Scientist: How does a nanobody grip a strand where charged glutamates, which favor water, alternate with hydrophobic side chains, which favor burial? That is the problem posed by this site on a ribosome-associated protein from Pseudomonadota.

The target sequence is: MQEFEVELSNEFIELHNLLKITNVASSGGQGKQIVASGDVQVDGHQELRKACKIRAGQIVQVGESVLIRVVAAAE

The starting nanobody is: QVQLQESGGGLEQAGDSLRLSCAASGLTFSRYAMGWFRQAPGKEREFVAYIRARSGNTYYTNSVKGRFTISRDNAKNTVYLQMNSLKPEDTAVYYCARAQQPGVVPLTGTNYYWGQGTQVTVSS

Structure prediction before any mutation:
Amino acid sequence: MQEFEVELSNEFIELHNLLKITNVASSGGQGKQIVASGDVQVDGHQELRKACKIRAGQIVQVGESVLIRVVAAAE
Amino acid sequence: QVQLQESGGGLEQAGDSLRLSCAASGLTFSRYAMGWFRQAPGKEREFVAYIRARSGNTYYTNSVKGRFTISRDNAKNTVYLQMNSLKPEDTAVYYCARAQQPGVVPLTGTNYYWGQGTQVTVSS
């Protein structure tokens, strides 16, 4: 399983972009396709909204292959 | 383009200490998380430790917690790995790594730029 910690520069990041910056998706478009396929969970619940706002403290899981912890900027 | 150069590897006895250094090139070193990975013979490259850019927050794989310490000096573009209480299972090529994206810390061997590696050998 690939694991990531992602530090936000803003209040939130949209789900499809989170998949892009971690290279889970090669593009924003692929990120949207991955979300639409139903493989993505946010805090343990399936999320189908491609532009769902992900905030610090949330956990995103893609199938059984990827786990992303989103954290607040410390600086 | 980022370039990473490890140094400090060598042959040690179990229980000894060793400090690795990694000099990084590039203008934005301070914006990126830095890490150490290792690859033992016949095994995949595995995560050892990371240190975040500004906060300095650290994270360690379980097998090295309490024995290894990662640190960074942003003024010198250098990251360090202090390895105490070395064990034979710590024998590996150790790779310095810089995260490819600001704010992203991969905990696996993806999305990093890599150094050439430095050999650490611990005899029983």

Colleague: Every structure and effect here is a prediction, and none comes from measurement. Numbering runs sequentially along each chain rather than by an antibody scheme. At the start, the binder's CDR3 lies along that strand, with Gly103, Val105 and Leu107 making backbone hydrogen bonds to target Glu7, Glu5 and Glu3, respectively. From CDR2, Tyr50 and Arg52 reach target Glu5.

Scientist: What does P106R do in CDR3?

Colleague: Predicted affinity decreases. Pro106 rests against target Phe4, whereas the arginine candidate has no reliable bound arrangement. A flexible, charged chain probably suits that aromatic surface less well than a compact ring. The start remains the parent, the best design so far.

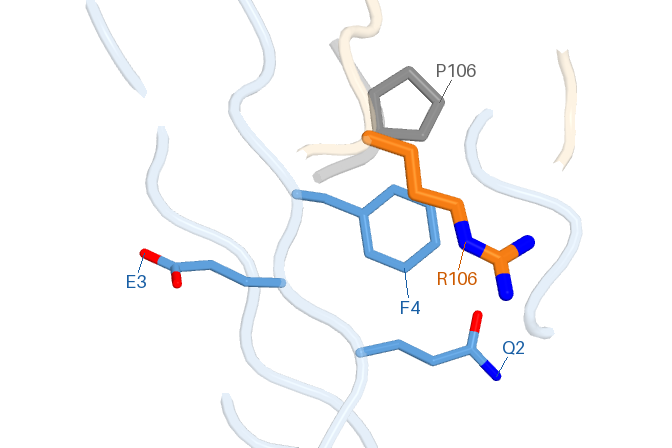
P106R near target Gln2, Glu3 and Phe4, with the old side chain gray, the new one orange and target residues blue. These views use one predicted model apiece and draw its polar contacts as dashes; the text counts only contacts that most of the models share.

Scientist: And L107I, next door?

Colleague: Predicted affinity is about the same, so leucine stays. Isoleucine keeps the backbone bond and packing with target Glu3 and also touches Phe4 and Glu5. Binder Arg52 and Thr108 gain hydrogen bonds to the target backbone, but binder Asn111 loses target Thr22 and Asn23, which may cancel the benefit.

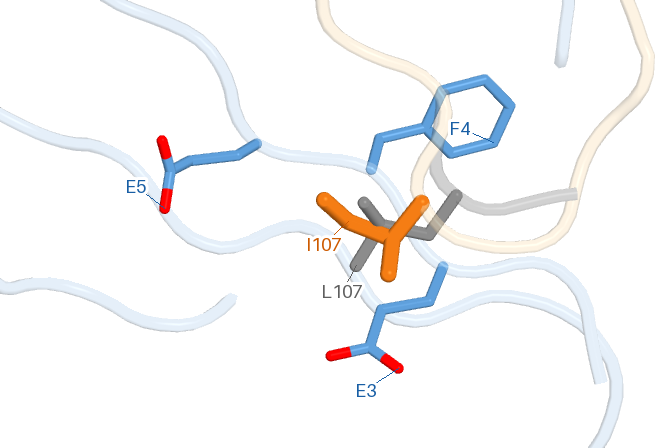
L107I beside target Glu3, Phe4 and Glu5.

Scientist: What about G103Y, earlier in that loop?

Colleague: It increases predicted affinity and becomes the parent. The backbone bond to target Glu7 persists, with no new contact from the tyrosine itself. Binder Ala53 and Arg54 now bond to that glutamate through their backbones, while binder Asn111 loses its contacts. Replacing a flexible glycine may steady the loops around Glu7.

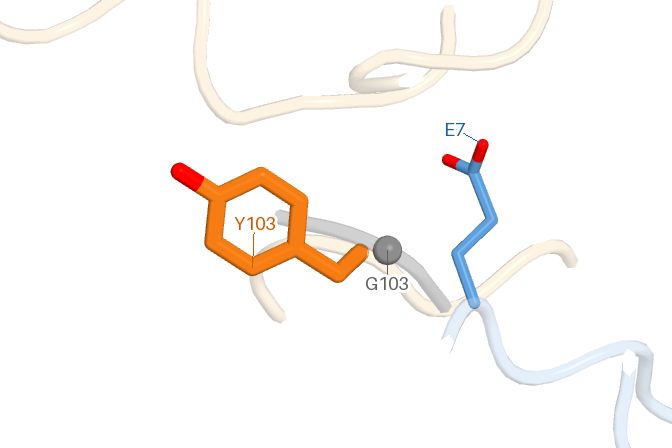
G103Y beside target Glu7.

Scientist: How does L107N fare on that parent?

Colleague: Predicted affinity decreases sharply. In this parent, Leu107 bonds to the target backbone and lies across Glu3, Phe4 and Glu5, while asparagine yields no dependable docking. Since isoleucine is tolerated, the position seems to need nonpolar bulk.

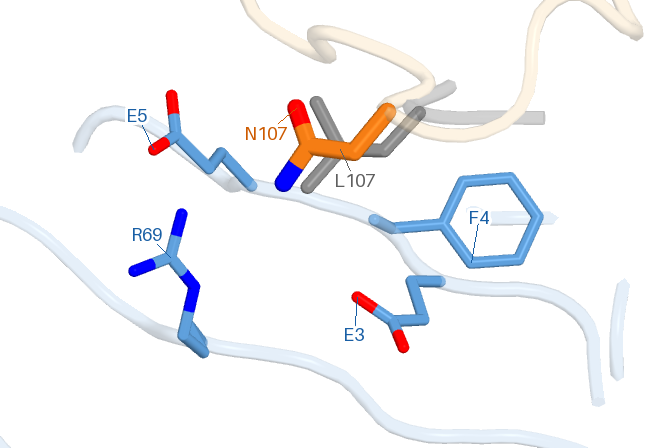
L107N with target Glu3, Phe4, Glu5 and Arg69.

Scientist: What happens with G56K in CDR2?

Colleague: Predicted affinity hardly moves, and glycine is kept. Neither residue makes lasting contact with the target, though binder Val104 loses its contact with target Thr22. A positive charge without a partner apparently adds little, even near an acidic strand.

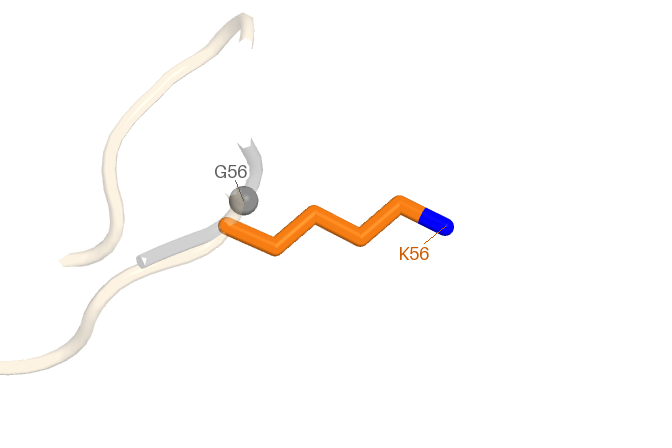
G56K, with no target residue close enough to draw.

Scientist: And P106G?

Colleague: There is a large decrease in predicted affinity, and the complex can no longer be modelled with confidence. Glycine removes both the ring that meets target Phe4 and proline's backbone restraint, and either loss could matter.

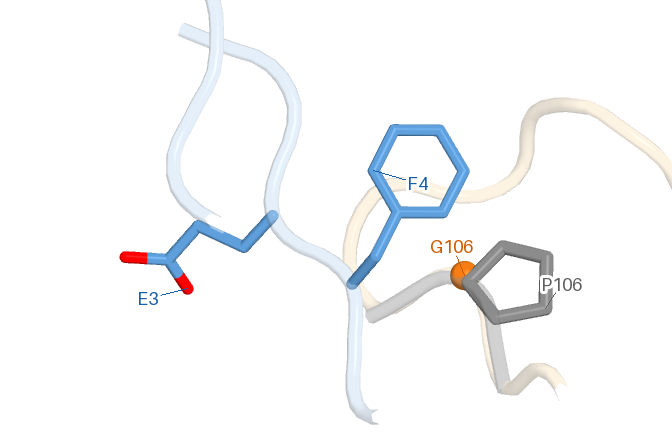
P106G near target Glu3 and Phe4.

Scientist: What does P106V give?

Colleague: Predicted affinity again decreases steeply, with no trustworthy placement to replace proline's fit against target Phe4. Valine is nonpolar and of similar size, so those properties alone appear insufficient.

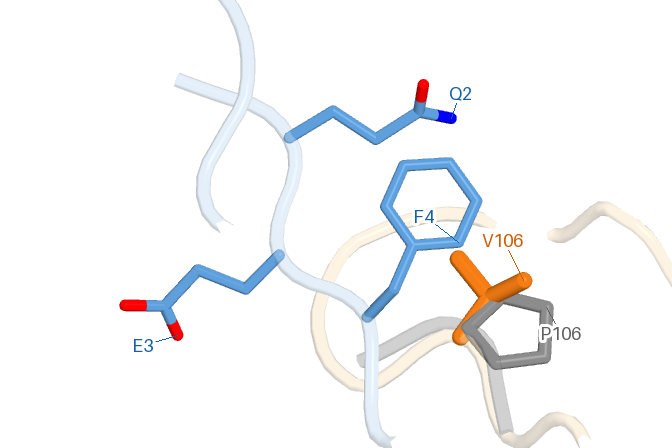
P106V near target Gln2, Glu3 and Phe4.

Scientist: How about Y50A in CDR2?

Colleague: Predicted affinity increases, and the substitution is carried forward. Tyr50 hydrogen-bonds to target Glu5, whereas alanine has no stable contact. Binder Tyr59 takes over at that glutamate, and binder Arg54 gains a bond to target Ser9. Those gains seem to outweigh lost contacts from binder Ser55, Val104 and Leu107. Removing the ring may let its neighbors settle differently.

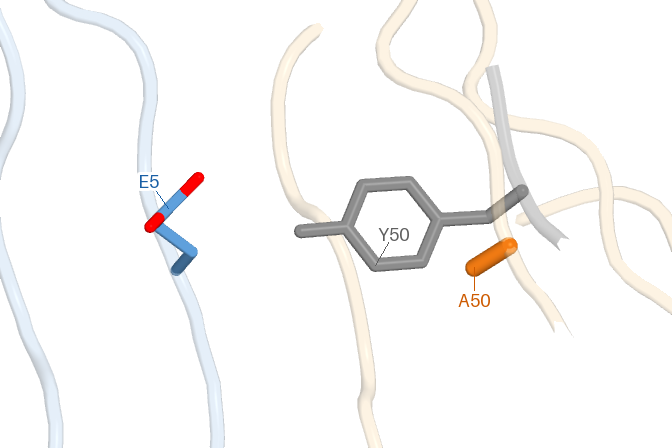
Y50A beside target Glu5.

Scientist: What follows from R52N?

Colleague: It decreases predicted affinity, so the parent stands. Arg52 forms a salt bridge with target Glu5 and leans on Glu7 and Val71. The shorter, neutral asparagine keeps only the Glu7 contact, and binder Arg54 loses its bond to target Ser9. Nothing evident compensates.

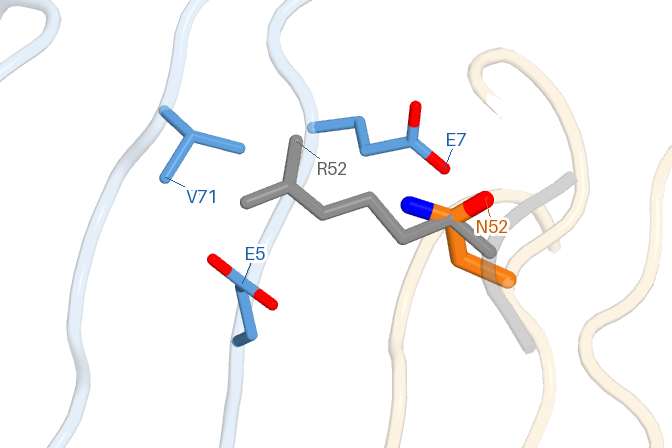
R52N with target Glu5, Glu7 and Val71.

Scientist: And Q101Y in CDR3?

Colleague: Predicted affinity decreases greatly. Gln101 only grazes target Ile21, yet the tyrosine candidate has no convincing bound structure. That slight contact doesn't explain the loss, though the ring might crowd the site or disturb the loop.

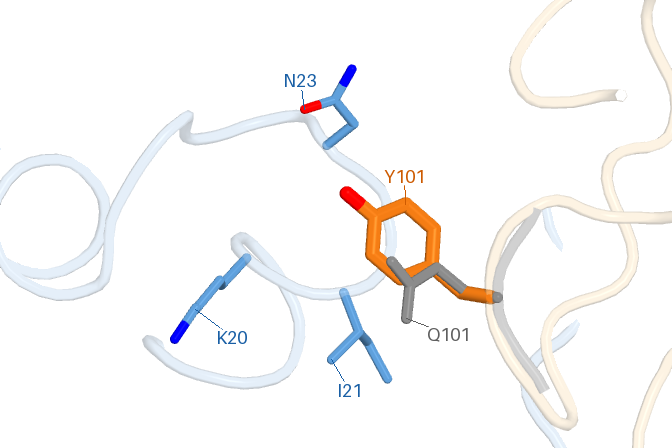
Q101Y near target Lys20, Ile21 and Asn23.

Scientist: What does S55N do in CDR2?

Colleague: It leaves predicted affinity essentially level, and serine stays. The backbone of Ser55 bonds to target Glu7, while asparagine merely brushes target Ala74. Neighboring binder residues also hold Glu7, which may cushion the loss.

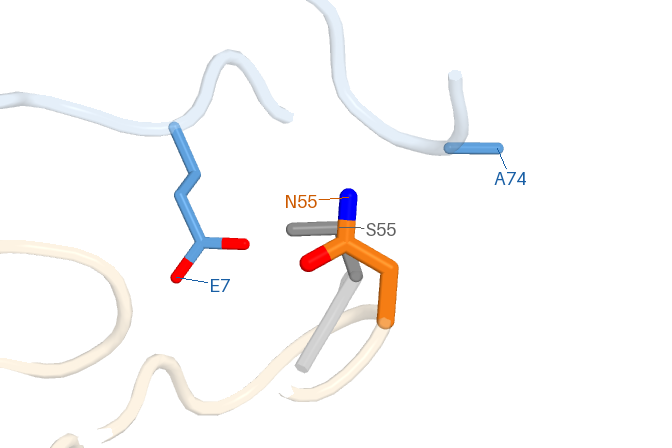
S55N with target Glu7 and Ala74.

Scientist: What about R52G?

Colleague: This candidate shows an increase in predicted affinity and is the new parent. Glycine gives up the salt bridge to target Glu5 and the packing on Val71, and scarcely reaches Glu7. However, binder Arg54 gains packing against target Leu8 and hydrogen bonds to the backbones of Leu8 and Ala74. Asparagine also loses the bridge but brings no such gains, so glycine's flexibility or lack of bulk may be what lets CDR2 fit more closely.

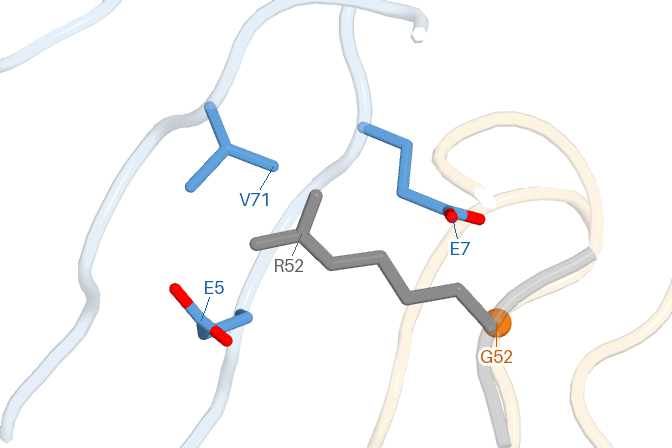
R52G with target Glu5, Glu7 and Val71.

Scientist: How does T108K in CDR3 compare?

Colleague: Predicted affinity decreases, so threonine is retained. Thr108 sits against target Gln2, whereas lysine lies against Glu3 without forming a salt bridge. Binder Thr110 also loses its hydrogen bond to target Gln2. Letting go of that glutamine is the likely cost.

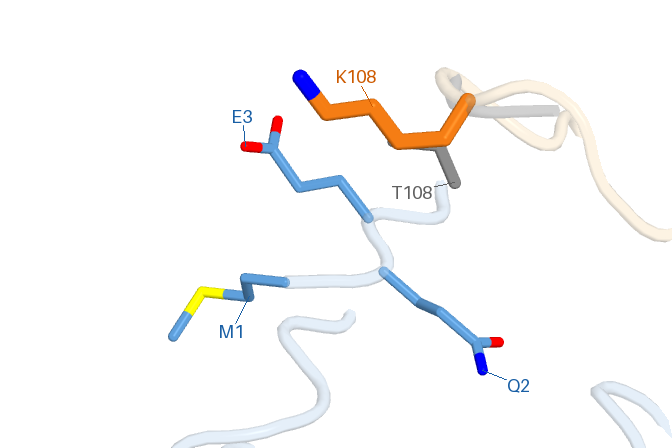
T108K near target Met1, Gln2 and Glu3.

Scientist: And Y59T in CDR2?

Colleague: Predicted affinity increases, making this the parent. Tyr59 bonds to and packs against target Glu5. Threonine does neither, but binder Asn57 takes up both roles. The smaller residue perhaps gives that amide room to reach the carboxylate.

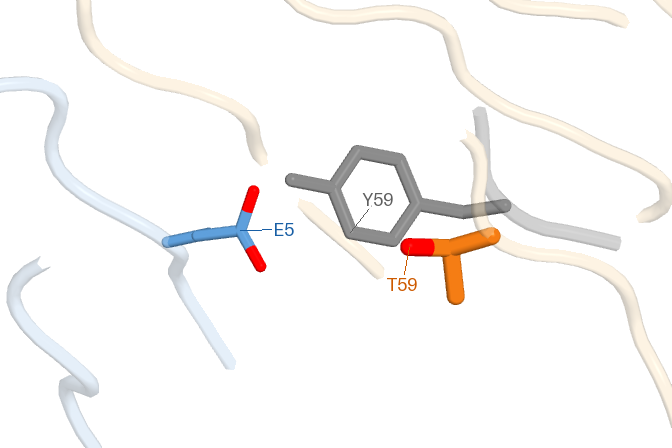
Y59T beside target Glu5.

Scientist: What is the effect of P106Y?

Colleague: A large decrease in predicted affinity. Tyrosine still meets target Phe4, but binder Val104 loses target Phe4 and Ile21 while gaining Thr22, and binder Asn57 stops packing against target Glu5. The bigger ring appears to keep its own contact at its neighbors' expense.

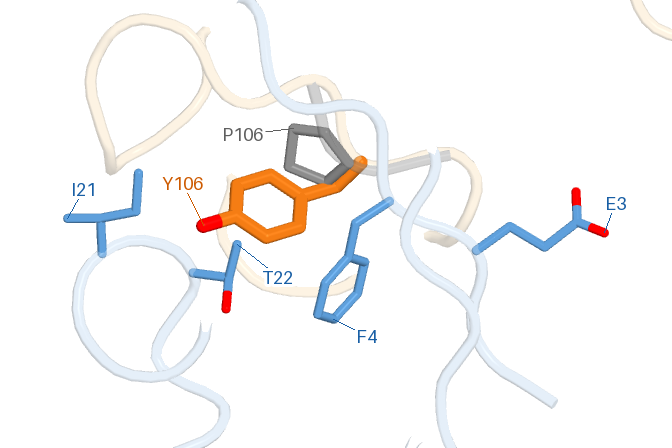
P106Y with target Glu3, Phe4, Ile21 and Thr22.

Scientist: And Y103F?

Colleague: Predicted affinity is about unchanged, and tyrosine stays. Phenylalanine preserves the backbone bond to target Glu7 but lacks the packing that Tyr103 makes there in this parent. Neither that packing nor the hydroxyl seems essential.

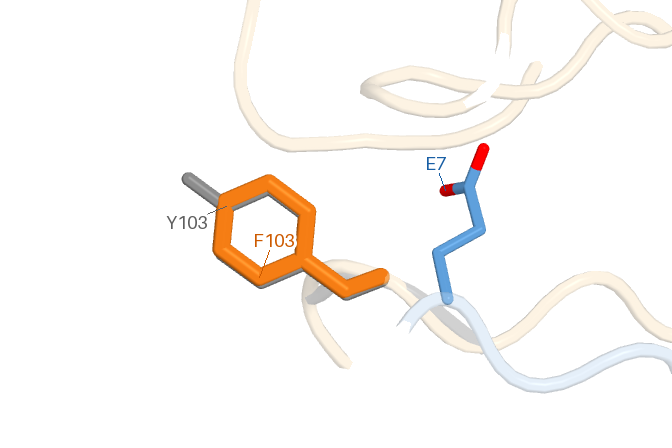
Y103F beside target Glu7.

Scientist: Which candidate is best overall?

Colleague: The one carrying Y50A, R52G, Y59T and G103Y. Its predicted affinity is far above that of the start, and its interface is modelled with confidence.

Its sequence is: QVQLQESGGGLEQAGDSLRLSCAASGLTFSRYAMGWFRQAPGKEREFVAAIGARSGNTTYTNSVKGRFTISRDNAKNTVYLQMNSLKPEDTAVYYCARAQQPYVVPLTGTNYYWGQGTQVTVSS

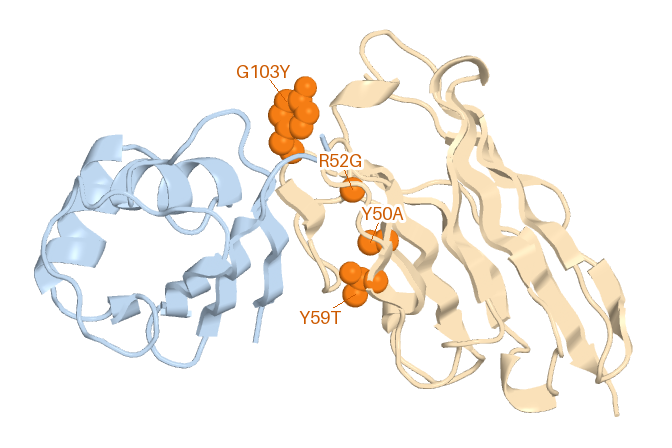
The final complex, with the target pale blue, the binder pale orange and side chains that differ from the start as orange spheres.

Scientist: So what does this target want from a binder?

Colleague: The predictions favor a CDR3 whose backbone pairs with target Glu7, Glu5 and Glu3 through positions 103, 105 and 107. Binder Val104 covers target Phe4, Val6 and Ile21, and proline at 106 outperforms every replacement tried. Position 107 suits leucine or isoleucine, position 103 suits tyrosine or phenylalanine, and binder Thr108 and Thr110 hold target Gln2.

In CDR2, they favor alanine at 50, glycine at 52 and threonine at 59. With these, binder Asn57 meets target Glu5, the backbone of binder residues 53 to 55 bonds to target Glu7, and binder Arg54 reaches target Leu8 and Ala74. The glutamates thus seem well served by hydrogen bonds, without salt bridges. The predictions argue against replacing the binder's Pro106, and against asparagine at 52 or 107, tyrosine at 101 and lysine at 108.